The target is a restriction endonuclease type II-like domain-containing protein from Ktedonobacteria.

Target sequence: MSTAPFTPPTSYIEDRFFSFWQKHDIPYQLIRQYQIGPYYADFAHPESHVVIEIDGKAYHSTPEQVARDQRRQDQLEQWGWTVIRFIGSQVYRDPVRTIYRARNTIERQLYI

Starting minibinder: MKKLIEKLKKILKKVKLSKKEFEKELKKEGKEFAKEKGGGKVHLVPAEDNYFLVLVLKKEIISFKLNTKTKEAEVQHNLKR

Predicted complex (target, then binder):
């Protein structure tokens, strides 16, 4: 008999990501809830044009919600932003890996 | 850029424009500015009481927040690329 996977609330997961970012002395400052056009990114590093999104609702999304999320990401990318996305369970189970993947994305944008 | 902001404010304050005419004037000003900057793409996005005019230029990305209620126009961000 299987049980559904447990993922903590999204606000907890975002706080976990940010706290690990700060604890590991990563030298890039993230802005939380950064507004880009009509959208609020979970985290952004504007100098590199990187947006970091943490999705907490992957298995309850309706087709309409999925389409809306895709249009949002397409628009951000059309506007020159690089979007790296994590599922909440990734951040919960292995936050160190997620912060270094995001840092690497920032560095790829900053350095030619 | 101050010139563009003043032009956008003037459009926001116009009366008796249809929604289509209003959007066309905002896009026109964005396209003229982009042309002066060597080209680029212009996006106009309505959201609630705001329009967001996003200019993806060769060396920068500029986003303007245009409030249809307060008639204010401001730079949301101007980011080098």
């Amino acid at each position: 008999m299987s049980t559904a996977p447990f993922t903590p609330p999204t606000s907890y997961i975002e706080d976990r990501f940010f706290s690990f970012w700060q604890k590991h002395d990563i030298p890039y400052q993230l802005i939380r809830q950064y507004q880009i056009g009509p959208y609020y990114a979970d985290f952004a590093h504007p100098e590199s044009h990187v947006v970091i999104e943490i999705d907490g609702k992957a298995y309850h999304s309706t087709p309409e919600q999925v389409a809306r999320d895709q249009r949002r990401q397409d628009q951000l990318e059309q506007w020159g932003w690089t979007v790296i996305r994590f599922i909440g369970s990734q951040v919960y189970r292995d936050p160190v890996r997620t912060i270094y993947r995001a840092r690497n994305t920032i560095e790829r944008q900053l350095y030619i | 850029m101050k010139k563009l902001i003043e032009k956008l404010k003037k459009i926001l304050k116009k009366v008796k424009l249809s929604k289509k005419e209003f959007e066309k004037e905002l896009k026109k000003e964005g396209k003229e500015f982009a042309k002066e900057k060597g080209g680029g793409k212009v996006h106009l996005v309505p959201a609630e009481d705001n329009y967001f005019l996003v200019l993806v230029l060769k060396k920068e990305i500029i986003s303007f927040k245009l409030n249809t209620k307060t008639k204010e126009a401001e730079v949301q961000h101007n980011l080098k690329r």

Every structure and outcome here comes from computation rather than measurement.

## Mutant 1: F52I/I61V

The binder's Phe52, on strand 2, rests on target Gly37 and Pro38, while its Ile61, on strand 3, meets target His49 and Gly80. Could you say whether F52I/I61V is favourable for predicted binding?

No, it is strongly unfavourable, and the starting design remains the baseline. No reliable bound arrangement emerges. Both side chains shrink, which may loosen the packing, but their effects cannot be separated here.

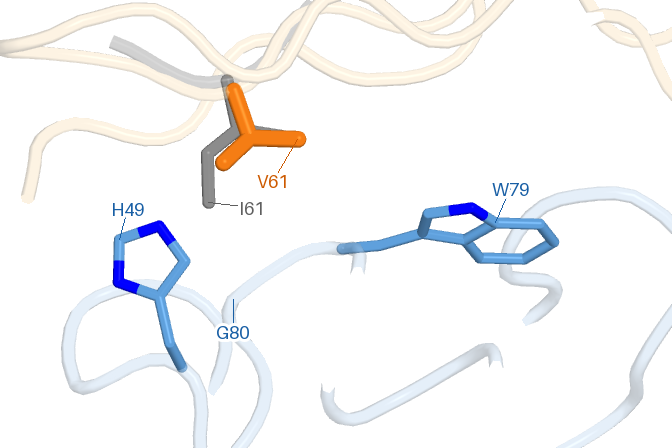
I61V laid onto the earlier pose, with the old side chain gray, the new one orange, and target His49, Trp79 and Gly80 blue. Here and below, any dashes link polar atoms that lie close in one sampled model; a bond that most other predictions lack is treated as absent in the text.

## Mutant 2: F52W

Is the binder predicted to bind better with F52W, which enlarges the ring lying against target Gly37 and Pro38?

No, worse. Its placement becomes uncertain. Tryptophan is still aromatic, but may be too bulky for this target loop.

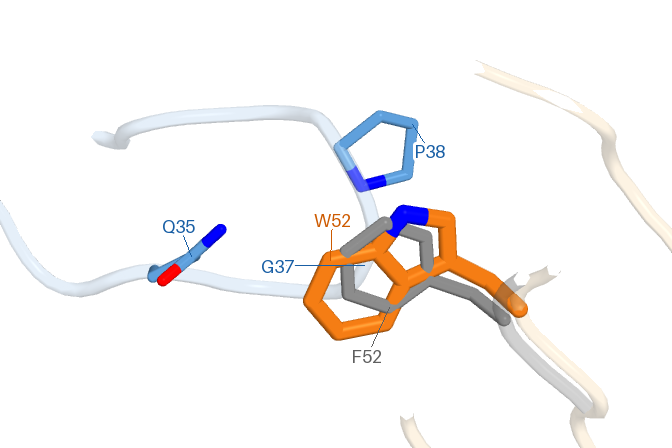
F52W beside target Gln35, Gly37 and Pro38.

## Mutant 3: I61E

True or false: I61E, which puts an acid where isoleucine touches target His49 and Gly80, would favour modelled binding?

False; predicted binding is far worse, with no dependable pose. A likely reason is the cost of stripping water from a charge at a site suited to nonpolar packing.

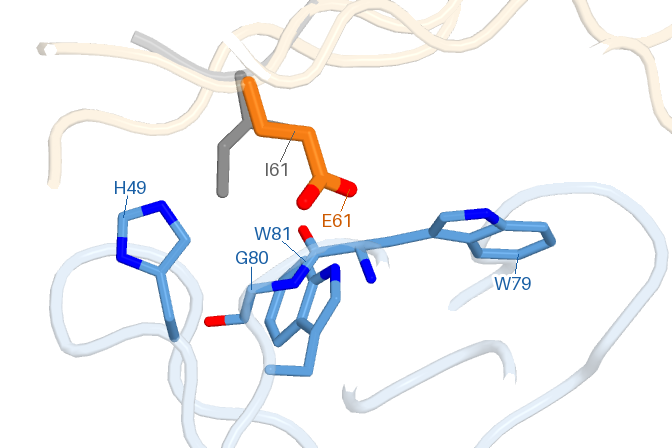
I61E laid onto the earlier pose, near target His49, Trp79, Gly80 and Trp81.

## Mutant 4: F22M/F33Y

Phe22 and Phe33 sit on the binder's helix 2, neither in steady contact with the target. Is F22M/F33Y a favourable change?

Yes, predicted binding improves, and this mutant becomes the baseline. Neither new residue makes steady target contact either, so the contacts do not explain the gain, and neither substitution can take the credit alone.

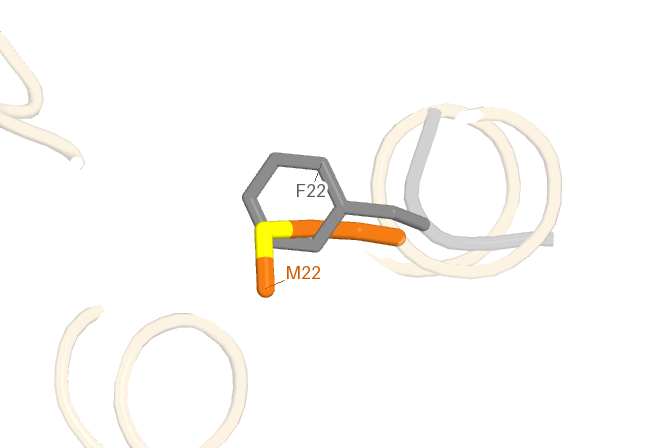
F22M, with no target residue close enough to draw.

## Mutant 5: V45M/H77M

Binder Val45, on strand 1, lies against target Pro38 and Trp79, while binder His77, on strand 4, only grazes target Tyr34 through Gly37. Does the binder do better with V45M/H77M?

No, it is predicted to bind worse. Met45 adds target Gln75 and Met77 settles against target Ile36 and Trp81, but binder Ile61 loses target His49 and Gly80. The new side chains may shift the sheet, making contacts in one place at the expense of another.

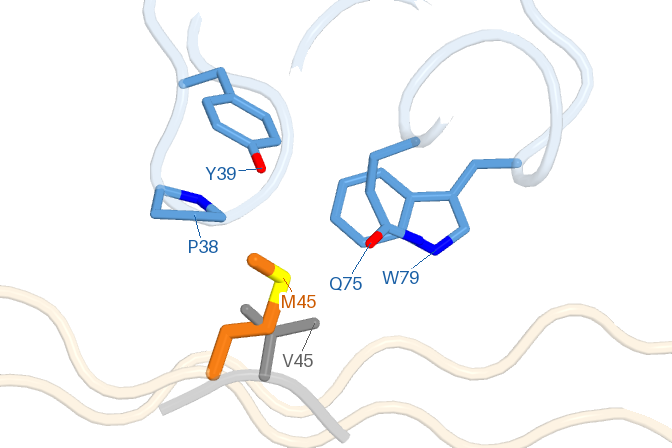
V45M among target Pro38, Tyr39, Gln75 and Trp79.

## Mutant 6: V54E

Val54, on the binder's strand 2, presses against target Trp79. True or false: V54E would favour binding?

False; computed binding falls sharply, and the binder has no convincing placement. The broad tryptophan ring probably needs a nonpolar neighbour, whereas a carboxylate prefers water.

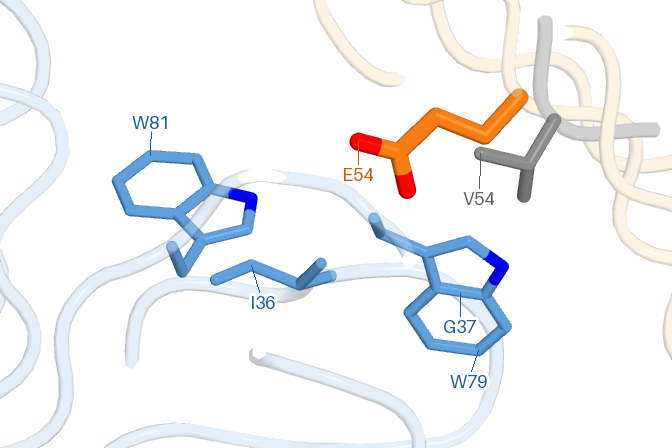
V54E near target Ile36, Gly37, Trp79 and Trp81.

## Mutant 7: F52W

Binder Phe52 still covers target Gly37 and Pro38. Is F52W favourable on a baseline that now carries F22M/F33Y?

No, it is predicted to be very unfavourable. Again no trustworthy pose appears, suggesting that the helix substitutions do nothing to accommodate the larger ring.

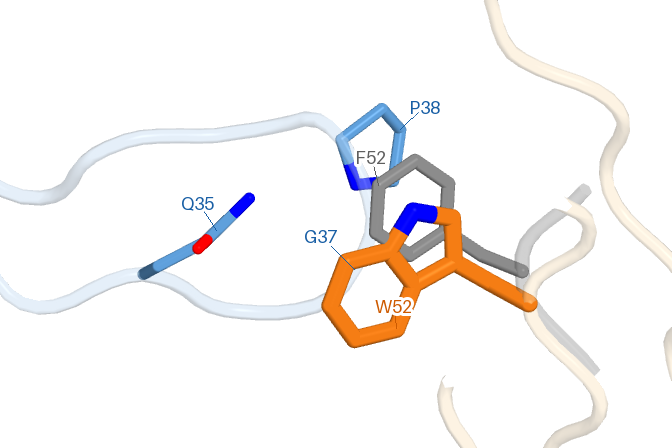
F52W with target Gln35, Gly37 and Pro38.

## Mutant 8: F52V/H77D

F52V/H77D removes the ring on target Gly37 and Pro38 and puts an acid where histidine brushes target Tyr34 through Gly37. Does it bind better?

No, far worse in the prediction, and the complex is poorly defined. Lost aromatic packing, the added charge or both could be responsible.

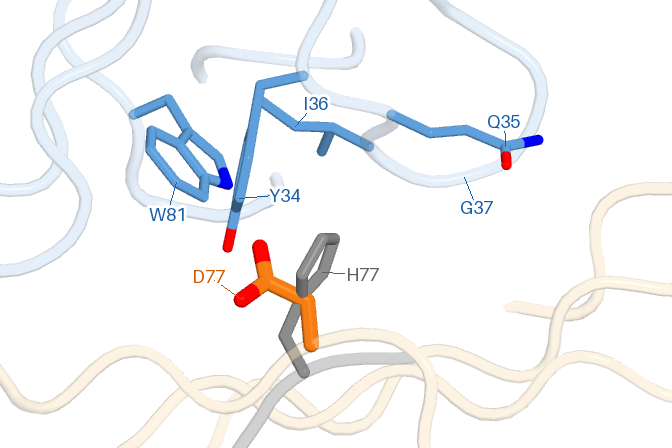
H77D laid onto the earlier pose, near target Tyr34, Gln35, Ile36, Gly37 and Trp81.

## Mutant 9: F52I

True or false: F52I alone, which keeps a hydrophobic side chain at the position facing target Gly37 and Pro38, would favour binding?

False; expected binding is much weaker, with no settled pose. Hydrophobicity seems insufficient here. A flat phenyl ring can lie along glycine and proline in a way that branched isoleucine probably cannot.

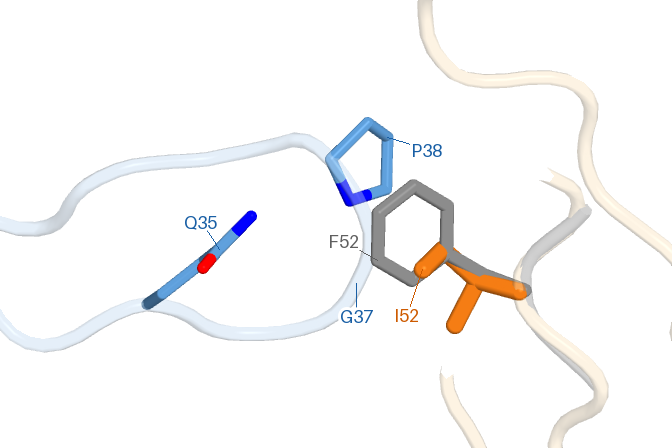
F52I laid onto the earlier pose, beside target Gln35, Gly37 and Pro38.

## Mutant 10: A47E

Ala47, on the binder's strand 1, touches target Pro38. Would you call A47E a favourable change?

No, it is unfavourable for predicted binding. Glu47 still touches that proline, so the contact survives. The cost may come from bringing a charge to a ring that offers it no partner.

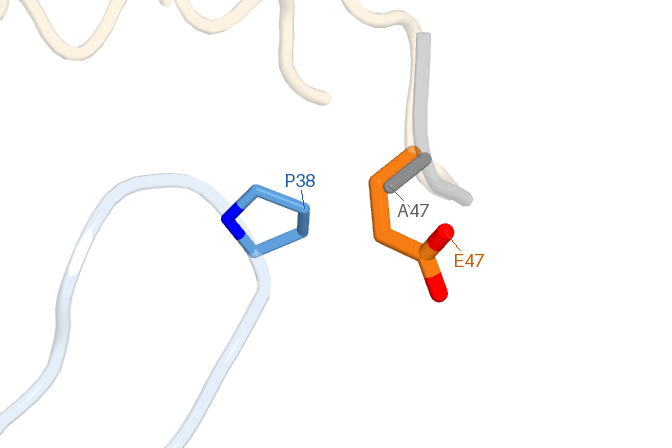
A47E next to target Pro38.

## Mutant 11: I61V/K80L

Binder Ile61 meets target His49 and Gly80, and binder Lys80, on strand 4, hydrogen-bonds through its backbone to the same histidine. Is binding better with I61V/K80L?

No, it is computed to be far worse, and the binder cannot be placed reliably. Valine may be too short to reach. Leucine could in principle keep a backbone bond, but might disturb the strand's end; the pair leaves the cause open.

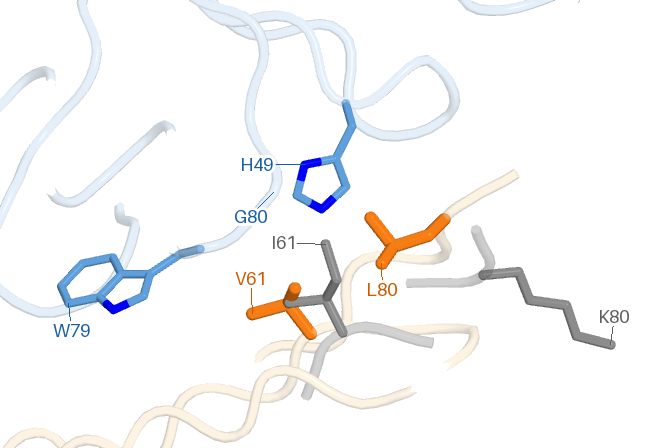
I61V/K80L with target His49, Trp79 and Gly80.

## Mutant 12: H43F

In the baseline, His43 on the binder's strand 1 leans on target Trp79. True or false: H43F would favour binding?

True; predicted binding improves, and H43F joins the baseline. Phe43 contacts both Gln78 and Trp79 on the target helix, as histidine does in the starting design. A slightly larger, less polar ring probably packs better beside the tryptophan.

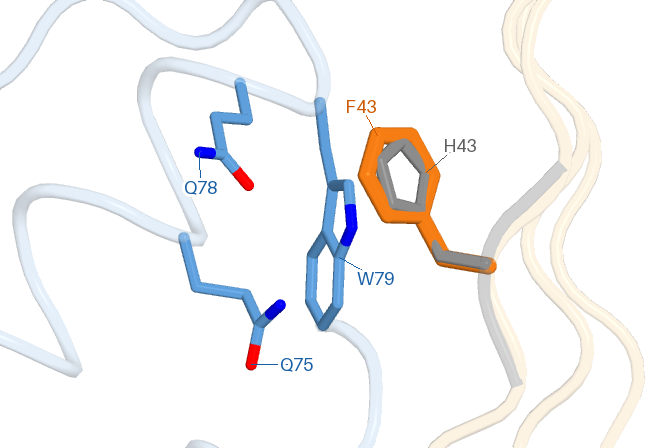
H43F beside target Gln75, Gln78 and Trp79.

## Mutant 13: F43L/Q76W

Binder Phe43 rests on target Gln78 and Trp79. Binder Gln76, on strand 4, lies along target Gln35 and Ile36 and hydrogen-bonds to the backbone of target Gly37. Is F43L/Q76W favourable?

No, it is highly unfavourable in the prediction, leaving no credible pose. It removes both an aromatic ring and a hydrogen-bonding amide, and either loss could matter.

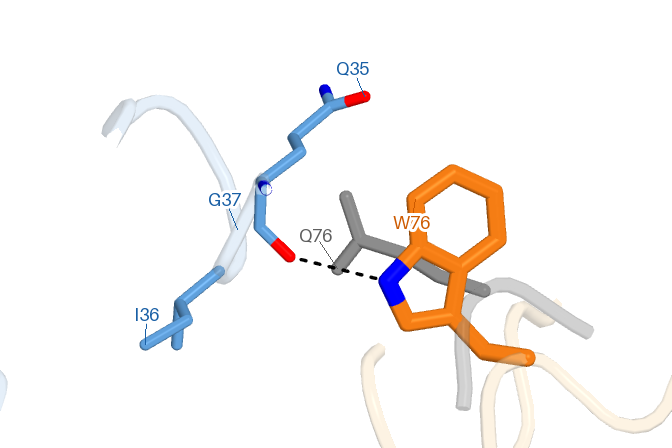
Q76W near target Gln35, Ile36 and Gly37.

## Mutant 14: V45F

Does the binder bind better with V45F, which puts a ring where valine meets target Pro38 and Trp79?

No, modelled binding is worse. Phe45 keeps those partners and also reaches target Gln75, so lost contacts are not the explanation. Valine may already fill the available space.

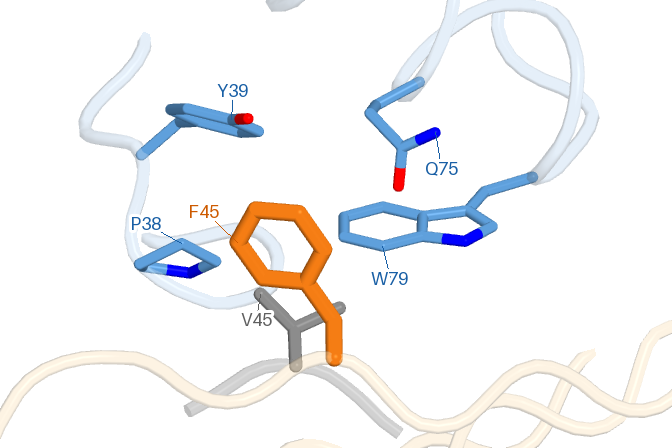
V45F among target Pro38, Tyr39, Gln75 and Trp79.

## Mutant 15: V45D/H77T

Binder Val45 sits against target Pro38 and Trp79, while binder His77 skims target Tyr34, Gln35, Ile36 and Trp81. True or false: V45D/H77T would favour binding?

False; predicted binding drops steeply and the pose is uncertain. Aspartate against proline and tryptophan is a plausible cause, though the threonine may contribute.

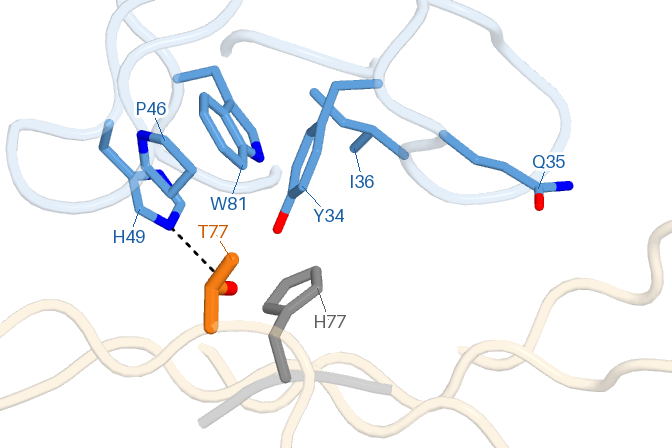
H77T with target Tyr34, Gln35, Ile36, Pro46, His49 and Trp81.

## Mutant 16: F52T/I61Q

F52T/I61Q replaces the binder's phenylalanine on target Gly37 and Pro38 and its isoleucine on target His49 and Gly80. Is that a favourable change?

No, it is computed to be strongly unfavourable, with no clear docking position. Both replacements are polar, which probably weakens nonpolar packing on neighbouring strands at once.

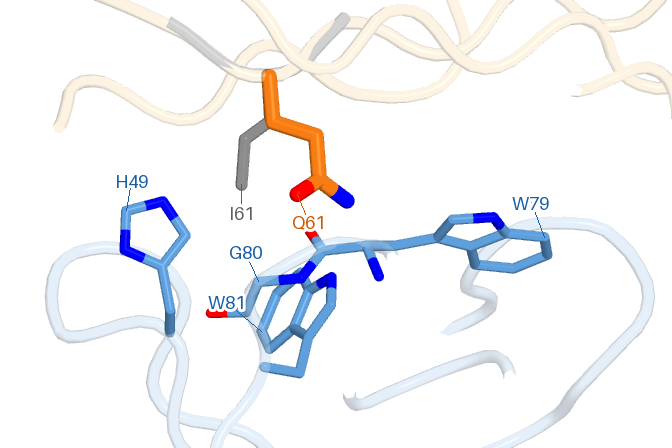
I61Q laid onto the earlier pose, near target His49, Trp79, Gly80 and Trp81.

## Mutant 17: V45F/H77F

Binder Val45 touches target Pro38 and Trp79, and binder His77 makes only glancing contact with target Tyr34, Gln35, Ile36 and Trp81. Is binding better with V45F/H77F?

No, it is predicted to be far worse. Phe45 adds target Gln75 and Phe77 meets target Ile36. Elsewhere in the binder, Phe52 gains target Gln35 and Ile61 gains target Trp79, but Leu79 loses target Pro46. Since V45F alone costs less on the same baseline, H77F seems to add harm, perhaps by shifting how the sheet sits.

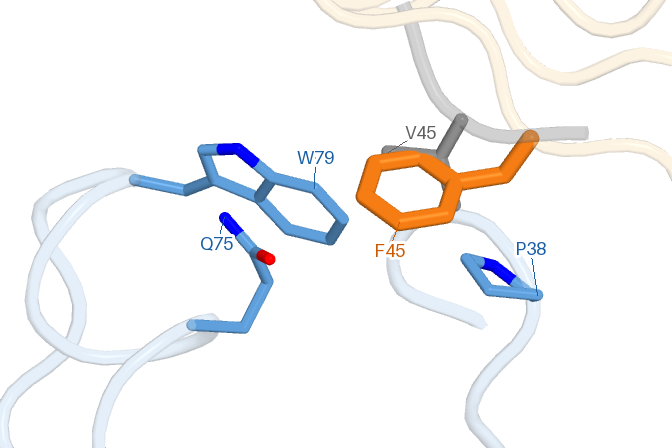
V45F beside target Pro38, Gln75 and Trp79.

## Mutant 18: I61M

True or false: I61M, which swaps the branched side chain on target His49 and Gly80 for an unbranched one, would favour binding?

True; computed binding improves, and I61M enters the baseline. Met61 keeps both partners and extends to target Trp81, while binder Arg81 gains contact with target His49. Methionine's length and flexibility probably provide extra reach while keeping the site nonpolar.

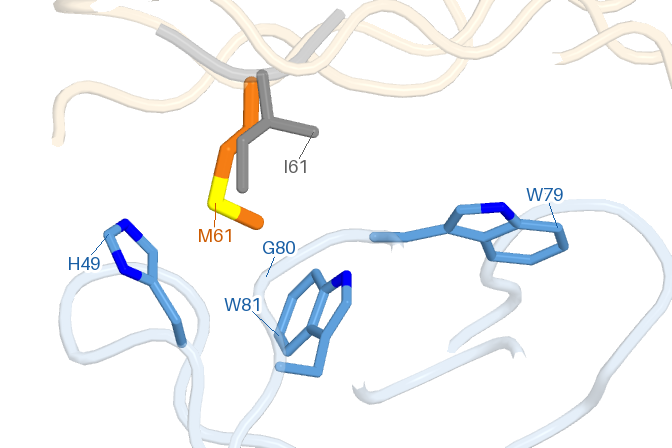
I61M among target His49, Trp79, Gly80 and Trp81.

## Mutant 19: Q76R

Binder Gln76 rests along target Gln35 and Ile36 and hydrogen-bonds to the backbone of target Gly37. Could you say whether Q76R is favourable?

No, predicted binding is far worse. Arg76 instead touches target Tyr34 and bonds to the backbone of target Gln35, and binder Asn78 gains a hydrogen bond to target Tyr34. Binder Met61 trades target His49 and Gly80 for Ile36 and Trp79, while binder Ala47 leaves target Pro38. The longer arginine appears to pull the interface out of alignment.

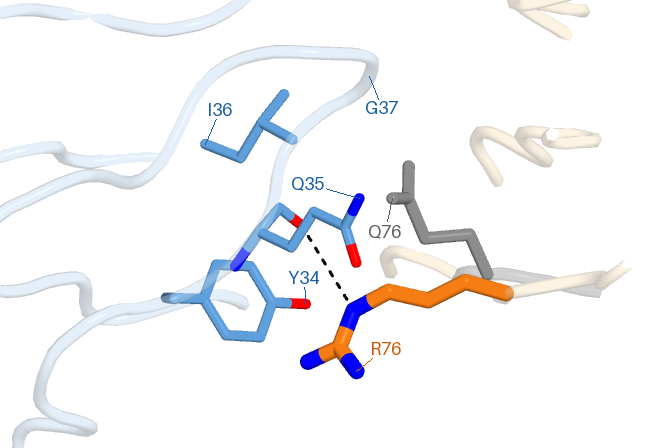
Q76R near target Tyr34, Gln35, Ile36 and Gly37.

## What the target wants

The best design carries F22M/F33Y/H43F/I61M and is predicted to bind far better than the start.

Final sequence: MKKLIEKLKKILKKVKLSKKEMEKELKKEGKEYAKEKGGGKVFLVPAEDNYFLVLVLKKEMISFKLNTKTKEAEVQHNLKR

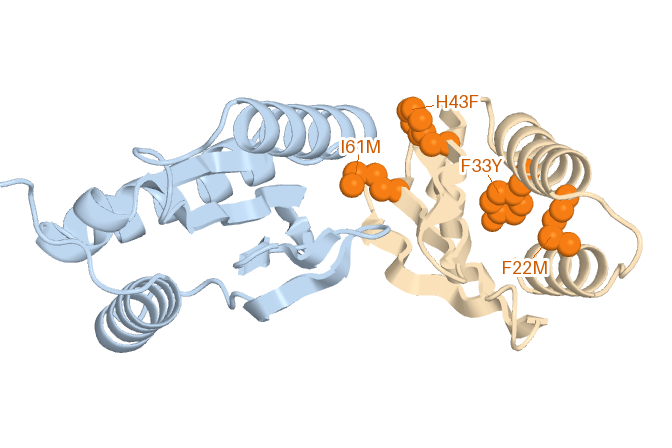
The final complex, with the target pale blue, the binder pale orange and the side chains that differ from the start as orange spheres.

The predictions favour a largely nonpolar binder sheet covering the target's Gly37 and Pro38 loop and its Trp79 region. Phenylalanine suits binder position 43, against target Gln78 and Trp79, and position 52, where both tryptophan and isoleucine fall short. Nearby, the preference is for compact, uncharged side chains: binder Val45, Ala47 and Val54. Binder Val56 also touches target Trp79, though it is untested.

Around target His49, Gly80 and Trp81, the predictions favour flexible methionine at binder position 61. Binder Leu79 and Arg81 add packing on that histidine, and the backbone of binder Lys80 hydrogen-bonds to it. Binder Gln76 is best kept, along with its bond to the backbone of target Gly37. The helix pair Met22 and Tyr33 helps the binder for reasons the contacts do not reveal.

The predictions argue against acids on the packing face, extra bulk at binder positions 45, 52 and 76, and loss of the ring at 52. Every mutant replacing binder His77 also fares worse, although each carries a second substitution. Added contacts alone do not promise better predicted binding, especially when established ones are lost in exchange.